# Minibinder against a putative GAF sensor protein: design page

The target was a putative GAF sensor protein from Acidobacteriota; the chain shown may be one domain of it. GAF domains are widespread sensory modules, many of which bind small molecules. The binder was a 63-residue helical minibinder.

Target sequence: MLAASRIDEVRQAVAELAQAAPTARDLMQQMVKALHERMLKYNWVGFYLLEPGADPPVLVLGAFEGAMTPHTRIPLNQGICGAAASSGRTVVVDDVSKDPRYLACSLETKSEIVVPVFVQGKVVGELDIDSHFSSAFTLEHQELVQYCAMLVGTKLEASGR

Starting binder sequence: VDMDALLEEGSPEAVDRYLELAIRYFDEGDDAEFVRLLKKFLKKLPDSEFAPELREIVAKLEQ

Modelled complex:
């Protein structure tokens, strides 16, 4: 009943951001800031978007909060981000040291979640969150992050941008 | 789970478990208990790889 009360507050905050934001780009910028600031274990938060027309397909880093990353362009056959985009499914890694797909960008990262962003049933990008803590992305957190990705997908569909 | 025992053990696995359990208090909105547990961690394991980040978190939550 009172479990995840901070999660409930953050869910409401991102819903309000989605209502107020004039574009999906603005929403993504505000959302990564809000998630990073409000959730202490969300140590890096970023969106990757599929580059239109790219062959082979590539994910390009957009809005993010957290440390700089060398992985600003990720082919779909690489990493946890590539796996999520290719499968169209949420990927949760409780311990990145045990996952050979992990593209190391920070020595401090211990767990990661990647959630695809859909527009009209097609993956157009993803929300990627790294944590310095192992097993950071329990079911309640997965549901929150999936909700965030859905808000962005809905905004992209409505605004086209 | 005996959180004091996890700190006494101090292995990488015990540290990860301690922090996982402590962070649940933050997720539930109990910042006071979370800070108390982080301070206990910092007293027992002041040289942990997590210590600099945990000190920053405590400072933010106590301001």
């Amino acid at each position: 009943m009172l479990a995840a009360s901070r999660i409930d507050e953050v869910r409401q905050a991102v819903a309000e951001l989605a209502q107020a934001a004039p574009t999906a780009r603005d929403l993504m910028q505000q959302m990564v800031k809000a998630l990073h600031e409000r959730m202490l274990k969300y140590n890096w938060v970023g969106f990757y978007l599929l580059e239109p027309g790219a062959d082979p397909p590539v994910l390009v880093l957009g809005a993010f909060e957290g440390a700089m990353t060398p992985h600003t362009r990720i082919p779909l056959n690489q990493g946890i981000c590539g796996a999520a985009a290719s499968s169209g499914r949420t990927v949760v890694v409780d311990d990145v040291s045990k996952d050979p797909r992990y593209l190391a960008c920070s020595l401090e990262t211990k767990s990661e979640i990647v959630v695809p962003v859909f527009v009209q049933g097609k993956v157009v990008g993803e929300l990627d969150i790294d944590s310095h803590f192992s097993s950071a992305f329990t079911l309640e957190h997965q549901e929150l992050v999936q909700y965030c990705a859905m808000l962005v997908g809905t905004k992209l569909e409505a605004s086209g941008r | 789970v005996d959180m004091d025992a996890l700190l006494e053990e101090g292995s990488p696995e015990a540290v990860d478990r301690y922090l996982e359990l402590a962070i649940r208090y933050f997720d539930e909105g109990d910042d006071a208990e979370f800070v108390r547990l982080l301070k206990k961690f910092l007293k027992k394991l002041p040289d942990s790889e997590f210590a600099p980040e945990l000190r920053e978190i405590v400072a933010k939550l106590e301001q």

## The site

Every structure and outcome on this page is a prediction model's reading of the interface, not a laboratory measurement. Whether any of these designs really binds is unknown.

The starting binder sat on a mixed patch of the target. Leu40 and Phe133, both in loops, offered greasy surface, while Arg6, Lys41 and Lys110 brought positive charge. Asn43, His132 and His141 added polar groups.

On the binder, helix 2 supplied Leu19, Ile23, Phe26 and Asp27, and helix 3 supplied Asp31 and Phe34. Glu49 in a loop and Phe50, Glu53, Ile57 and Leu61 in helix 4 completed the contact surface. Asp27 paired with target Lys41, Asp31 with target Arg6, and Glu49 with target Lys110.

In each round, the substitution was made on the parent sequence, meaning the best design up to that point.

## Round 1: p.Ala59Lys

Ala59 sat in helix 4 of the binder and had no lasting contact with the target. The substitution replaced a small, neutral side chain with a long, positively charged one.

For p.Ala59Lys, predicted binding to the target was steady, and the parent sequence stayed as it was. Lys59 made no lasting contact either, which probably explains the small effect.

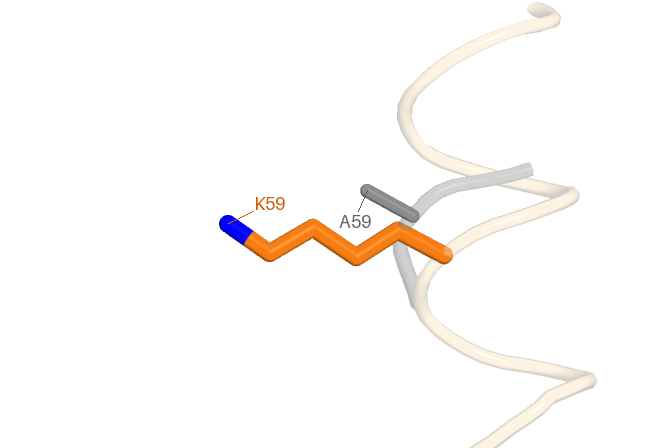
Close-up of p.Ala59Lys, with the old side chain in gray and the new one in orange; no target residue (blue) is close enough to be drawn. Each close-up shows one of several predicted models, with close polar atoms joined by dashes; the text follows the consensus of the predictions, so the two can differ.

## Round 2: p.Leu19Asp

Leu19, in helix 2 of the binder, rested against target Phe133. The substitution put a negatively charged side chain in place of a greasy one.

With Asp19 included, the binder was predicted to underperform the parent sequence by a wide margin, so the substitution was dropped. The model could not place this variant reliably on the target, so its contacts cannot be read. A charge facing the aromatic Phe133 was probably a poor match.

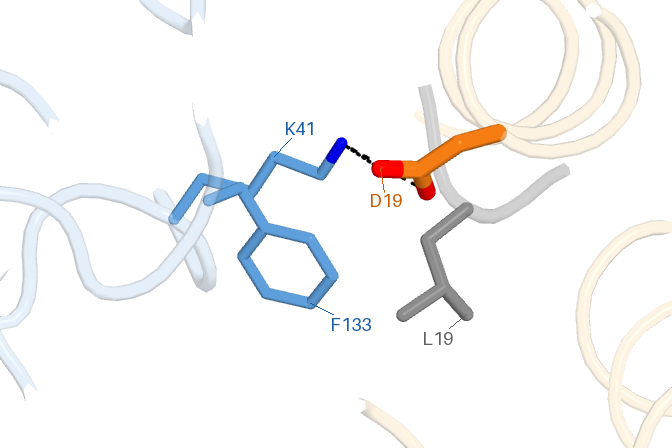
Close-up of p.Leu19Asp, with target residues Lys41 and Phe133.

## Round 3: p.Arg17Glu

Arg17 was also in helix 2, but it had no lasting contact with the target. The substitution reversed its charge from positive to negative.

The p.Arg17Glu variant looked, by prediction, like neither a better nor a worse binder than the parent sequence, which was kept. Glu17 stayed clear of the target too, so the charge reversal probably had little to act on.

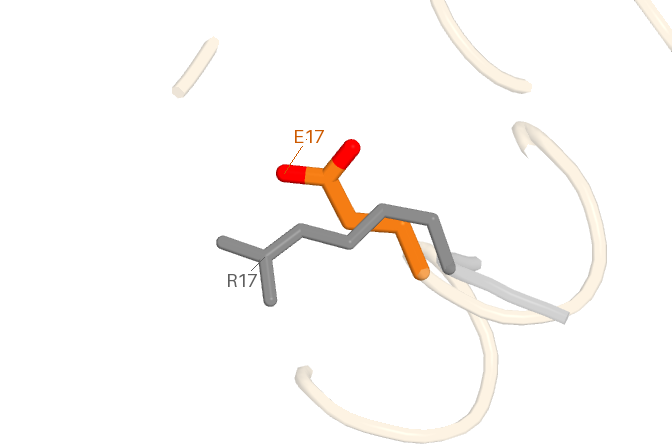
Close-up of p.Arg17Glu; no target residue is close enough to be drawn.

## Round 4: p.Leu61Met

Leu61, near the end of helix 4, lay against target Leu40. The substitution exchanged one greasy side chain for a longer, more flexible one.

For the binder in complex with the target, p.Leu61Met was a predicted affinity-enhancing change, and it was carried into the parent sequence. Met61 itself made just a glancing contact with target Arg6, while binder Ile23 gained contact with Leu40. These modest shifts do not clearly explain the gain.

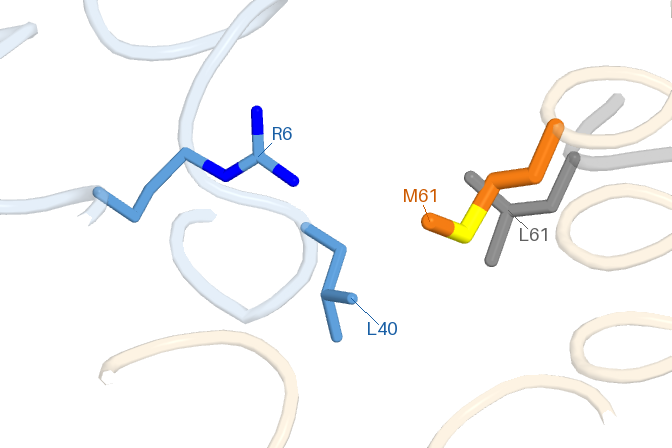
Close-up of p.Leu61Met, with target residues Arg6 and Leu40.

## Round 5: p.Glu20Asn

Glu20, in helix 2, had no lasting contact with the target. The substitution replaced a charged side chain with a shorter, neutral one that was still polar.

The predicted interface for p.Glu20Asn was likely worse than that of the parent sequence, which stayed unchanged. Yet the Asn20 side chain formed a hydrogen bond to the backbone of target Ser134. The contacts therefore do not explain the loss.

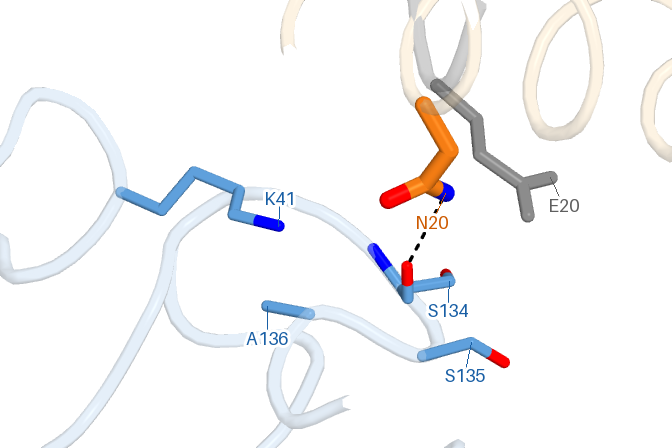
Close-up of p.Glu20Asn, with target residues Lys41, Ser134, Ser135 and Ala136.

## Round 6: p.Ala5Lys

Ala5 sat in helix 1 of the binder, with no lasting contact with the target. As in round 1, a small side chain gave way to a long, positively charged one.

The p.Ala5Lys variant probably bound as strongly as the parent sequence, according to the prediction, and was not carried forward. Lys5 did not engage the target, which fits the flat result.

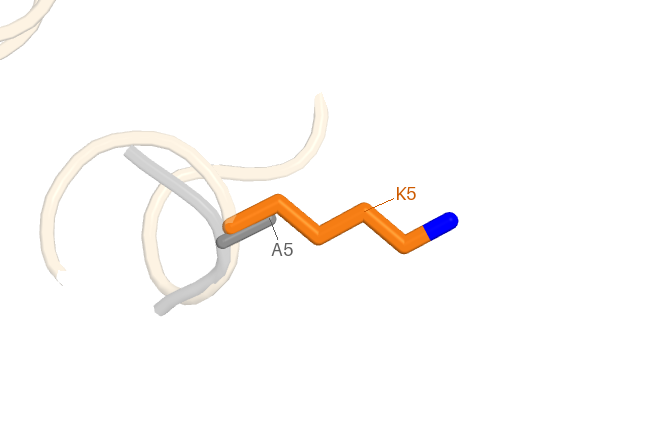
Close-up of p.Ala5Lys; no target residue is close enough to be drawn.

## Round 7: p.Glu20Asn + p.Phe50Tyr

This round brought back p.Glu20Asn and combined it with a substitution at the start of helix 4. Glu20 had no lasting target contact, whereas Phe50 lay against target Lys110 and Phe133. Tyrosine keeps the aromatic ring of phenylalanine and adds a hydroxyl group.

For the pair, predicted binding to the target was higher, and both substitutions entered the parent sequence. Asn20 again bonded to the backbone of Ser134. Tyr50 kept both of Phe50's contacts and added a hydrogen bond to Lys110. Since p.Glu20Asn alone had been predicted to weaken binding, the gain seems to have depended on Tyr50, although Tyr50 was not tested alone.

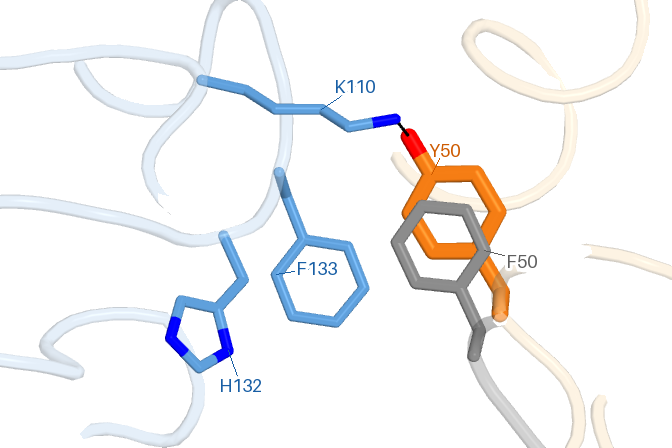
Close-up of p.Phe50Tyr, with target residues Lys110, His132 and Phe133.

## Round 8: p.Ile23Trp

Ile23, in the middle of helix 2, touched target Leu40, Lys41 and Phe133. The substitution replaced a mid-sized greasy side chain with a large aromatic one.

As long as Trp23 was included, the binder was predicted to outbind the parent sequence by a wide margin, and the substitution was carried forward. Trp23 touched the same three target residues. Nearby, Phe26 gained Met39, Asp27 gained His141 and Met61 gained Leu40, while Phe34 and Ile57 lost their firm contact with Leu40. The larger aromatic surface probably suited this greasy part of the site better.

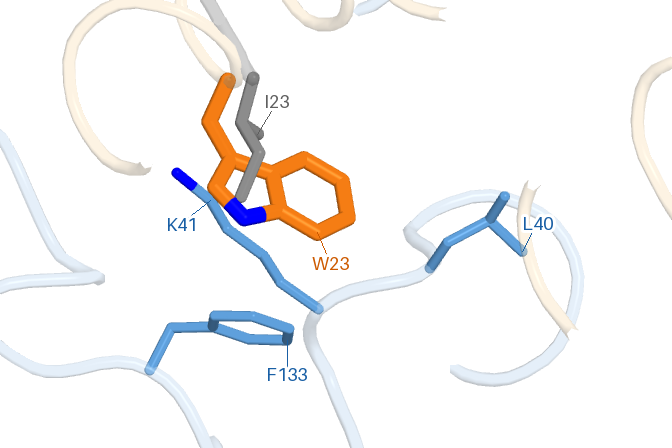
Close-up of p.Ile23Trp, with target residues Leu40, Lys41 and Phe133.

## Round 9: p.Asp27Tyr

Asp27, in helix 2, formed a salt bridge with target Lys41 and a hydrogen bond to His141. Its backbone bonded with the backbones of Arg6 and Ile7, and it also lay against Ile7 and His141. The substitution exchanged its negative charge for a large aromatic side chain.

The p.Asp27Tyr variant looked, by prediction, like a much worse binder than the parent sequence, which was kept. Tyr27 gained contacts with Met39 and Lys41, and its side chain bonded to the backbones of Leu40 and Lys41. The salt bridge was gone, however, and losing that charge pairing probably cost more than the new contacts returned.

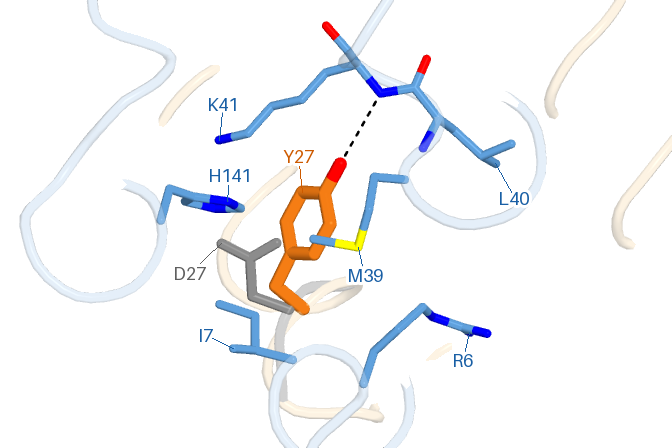
Close-up of p.Asp27Tyr, with target residues Arg6, Ile7, Met39, Leu40, Lys41 and His141.

## Round 10: p.Phe26Tyr + p.Asp27Phe

Two neighbors in helix 2 changed together. Phe26 lay against target Arg6, Met39 and Leu40, and its backbone bonded to Arg6. Asp27 held the salt bridge to Lys41 and the hydrogen bond to His141.

For the binder in complex with the target, the pair was a predicted affinity-reducing change, and neither substitution was kept. Tyr26 lost Met39 but gained a side-chain hydrogen bond to the backbone of Arg38. Phe27 touched several target residues, including Lys41, but could not replace the salt bridge. That loss is a likely reason, though this round alone could not separate the two substitutions.

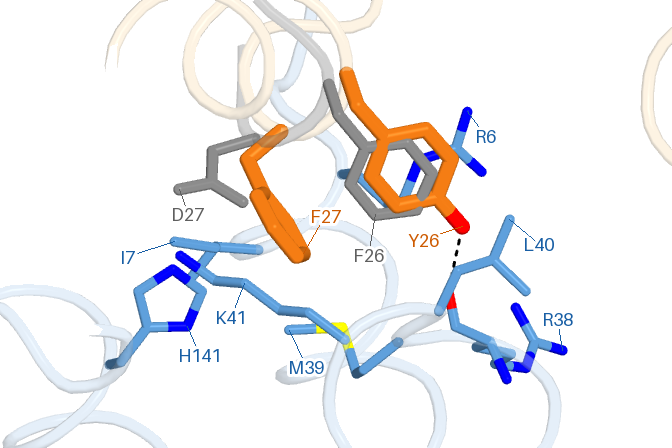
Close-up of p.Phe26Tyr + p.Asp27Phe, with target residues Arg6, Ile7, Arg38, Met39, Leu40, Lys41 and His141.

## Round 11: p.Phe26Tyr

Here one half of the previous pair was tested alone. Phe26 had the same contacts with target Arg6, Met39 and Leu40, and Asp27 remained in place.

The predicted interface for p.Phe26Tyr was likely equal to that of the parent sequence, which did not change. Tyr26 lost Met39, but its side chain bonded to the backbones of Arg38 and Leu40. These changes may have offset each other. The result also points to Phe27 as the likelier source of the drop in round 10.

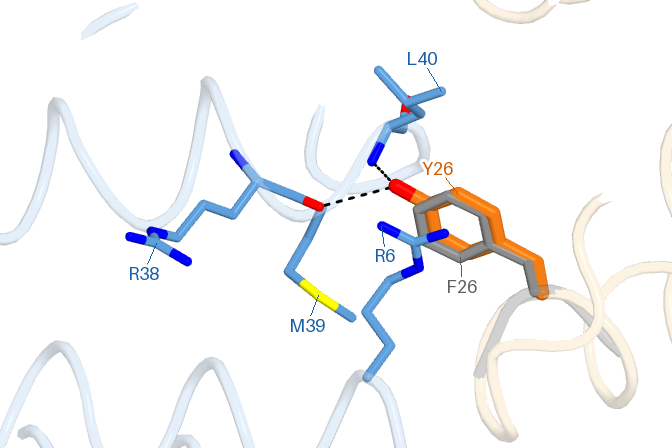
Close-up of p.Phe26Tyr, with target residues Arg6, Arg38, Met39 and Leu40.

## Round 12: p.Lys43Glu

Lys43, in helix 3, had no lasting contact with the target. The substitution reversed its charge.

The p.Lys43Glu variant probably bound as strongly as the parent sequence, by prediction, and was not carried forward. Glu43 made no lasting contact either, in keeping with the small effect.

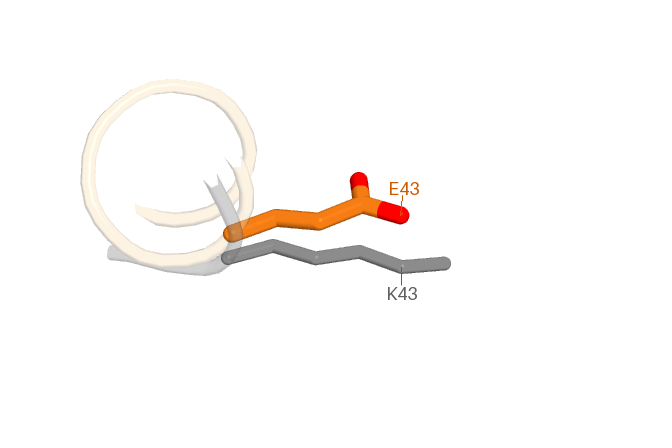
Close-up of p.Lys43Glu; no target residue is close enough to be drawn.

## Round 13: p.Phe26Ile

Position 26 was changed again. Phe26 still touched target Arg6, Met39 and Leu40 and bonded to Arg6 through its backbone. Isoleucine is also greasy, but smaller and not aromatic.

For p.Phe26Ile, predicted binding to the target was lower, and the parent sequence was kept. Ile26 held on to Arg6 but lost Met39, Leu40 and the backbone hydrogen bond. Asp27 also lost its backbone bond with Ile7. The smaller side chain probably covered too little of the site.

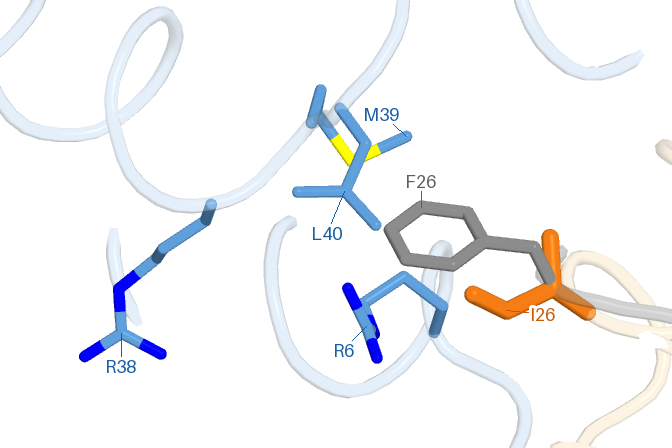
Close-up of p.Phe26Ile, with target residues Arg6, Arg38, Met39 and Leu40.

## Round 14: p.Ile57Leu

Ile57, in helix 4, made light contact with target Leu40 and Phe133. The substitution kept the side chain greasy and the same size, changing only its branching.

The binder with Leu57 was predicted to track the parent sequence closely, so the parent did not change. Leu57 made firmer contact with Leu40, but the similarity of the two side chains probably kept the effect small.

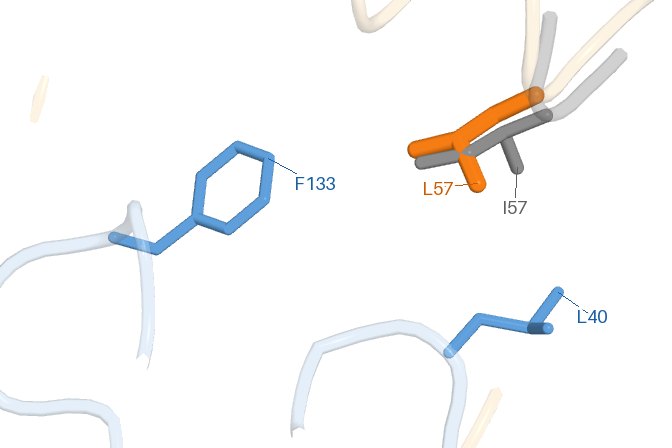
Close-up of p.Ile57Leu, with target residues Leu40 and Phe133.

## Round 15: p.Lys60Ser

Lys60, in helix 4, brushed against target Leu40. The substitution replaced a long, charged side chain with a short, polar one.

The p.Lys60Ser variant looked, by prediction, like neither a better nor a worse binder than the parent sequence, which was kept. Ser60 had no lasting target contact, so little was probably lost with the lysine.

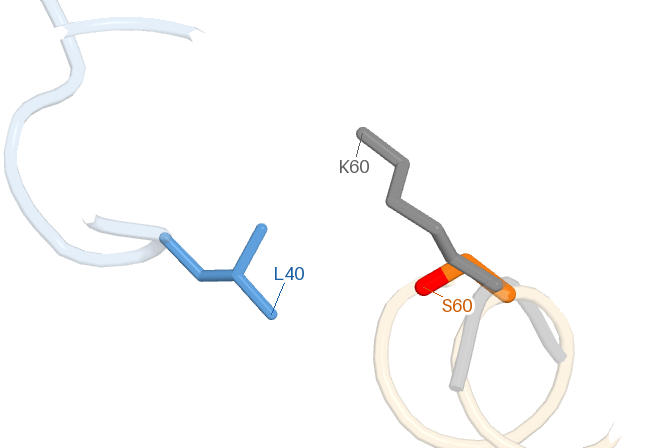
Close-up of p.Lys60Ser, with target residue Leu40.

## Round 16: p.Phe41Tyr + p.Glu56Asp

Phe41 in helix 3 and Glu56 in helix 4 both lacked lasting contact with the target. One substitution added a hydroxyl group to an aromatic ring; the other shortened a negatively charged side chain.

For the binder in complex with the target, the pair was a predicted affinity-neutral change, and the parent sequence stayed as it was. Neither new side chain engaged the target, which agrees with the result.

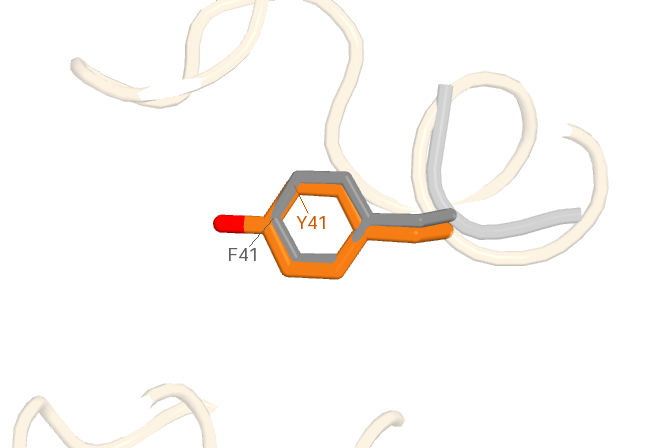
Close-up of p.Phe41Tyr; no target residue is close enough to be drawn.

## Round 17: p.Trp23Met + p.Glu49Ala

Trp23 touched target Leu40, Lys41 and Phe133, while Glu49, in a loop, formed a salt bridge with target Lys110. The pair replaced a large aromatic side chain with a flexible greasy one, and a charged side chain with a small neutral one.

The predicted interface for the pair was likely worse than that of the parent sequence, and neither substitution was kept. Met23 lost Leu40, and Ala49 lost the salt bridge. Phe34 and Ile57 regained Leu40, but Phe26 lost Met39 and Met61 lost Leu40. Less aromatic surface and a missing charge pair may both have contributed; their shares cannot be separated.

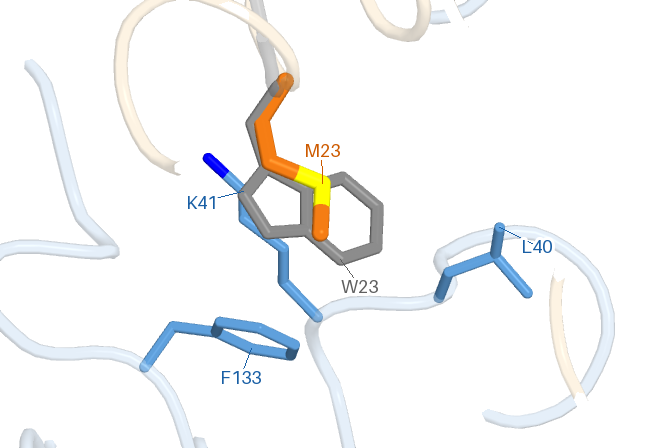
Close-up of p.Trp23Met, with target residues Leu40, Lys41 and Phe133.

## The resulting design

The best design was the parent sequence left after round 17. It carried p.Glu20Asn, p.Ile23Trp, p.Phe50Tyr and p.Leu61Met, and was predicted to bind far better than the starting binder.

Final binder sequence: VDMDALLEEGSPEAVDRYLNLAWRYFDEGDDAEFVRLLKKFLKKLPDSEYAPELREIVAKMEQ

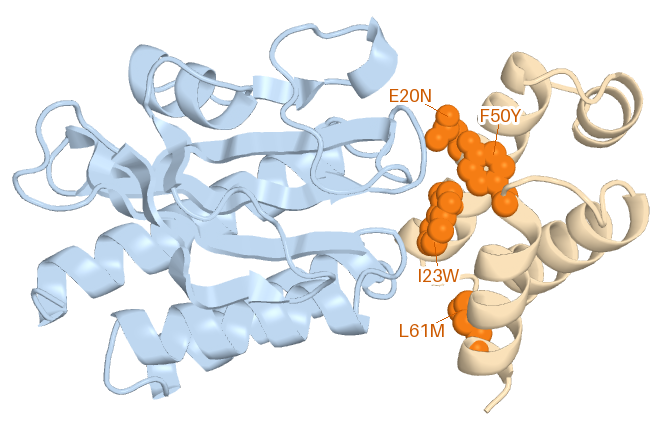
The whole final complex, with the target in pale blue, the binder in pale orange and the side chains that differ from the start as orange spheres.

## What this target wants from a binder

The predictions favored a greasy, largely aromatic face on helix 2, bordered by negative charge. Position 23 carried much of the interface. Tryptophan was strongly preferred to isoleucine against target Leu40, Lys41 and Phe133, and methionine looked worse, though only when tested alongside the loss of Glu49. Position 26 called for an aromatic side chain: phenylalanine and tyrosine were predicted to be equivalent, and isoleucine weaker. Position 19 favored leucine over aspartate beside Phe133.

Position 27 favored aspartate, which paired with target Lys41. Tyrosine there was predicted to be far worse, and phenylalanine also appeared unfavorable. Asp31, Glu49 and Glu53 offered further polar or charged contacts with Arg6, Lys110, and Asn43 and His132, respectively. Of these, only Glu49 was tested, and never alone.

In helix 4, tyrosine at position 50 appeared useful beside Lys110, but its gain was seen only together with Asn20. Asn20 alone was predicted to weaken binding. Position 61 favored methionine over leucine for reasons the contacts leave unclear, while position 57 accepted either isoleucine or leucine.

The predictions advise against placing a charge at position 19, giving up the negative charge at 27, or shrinking the aromatic side chain at 26. Substitutions at positions 5, 17, 43, 59 and 60, and the joint change at 41 and 56, made little predicted difference. Those positions look like poor places to seek affinity, at least with the side chains tried here.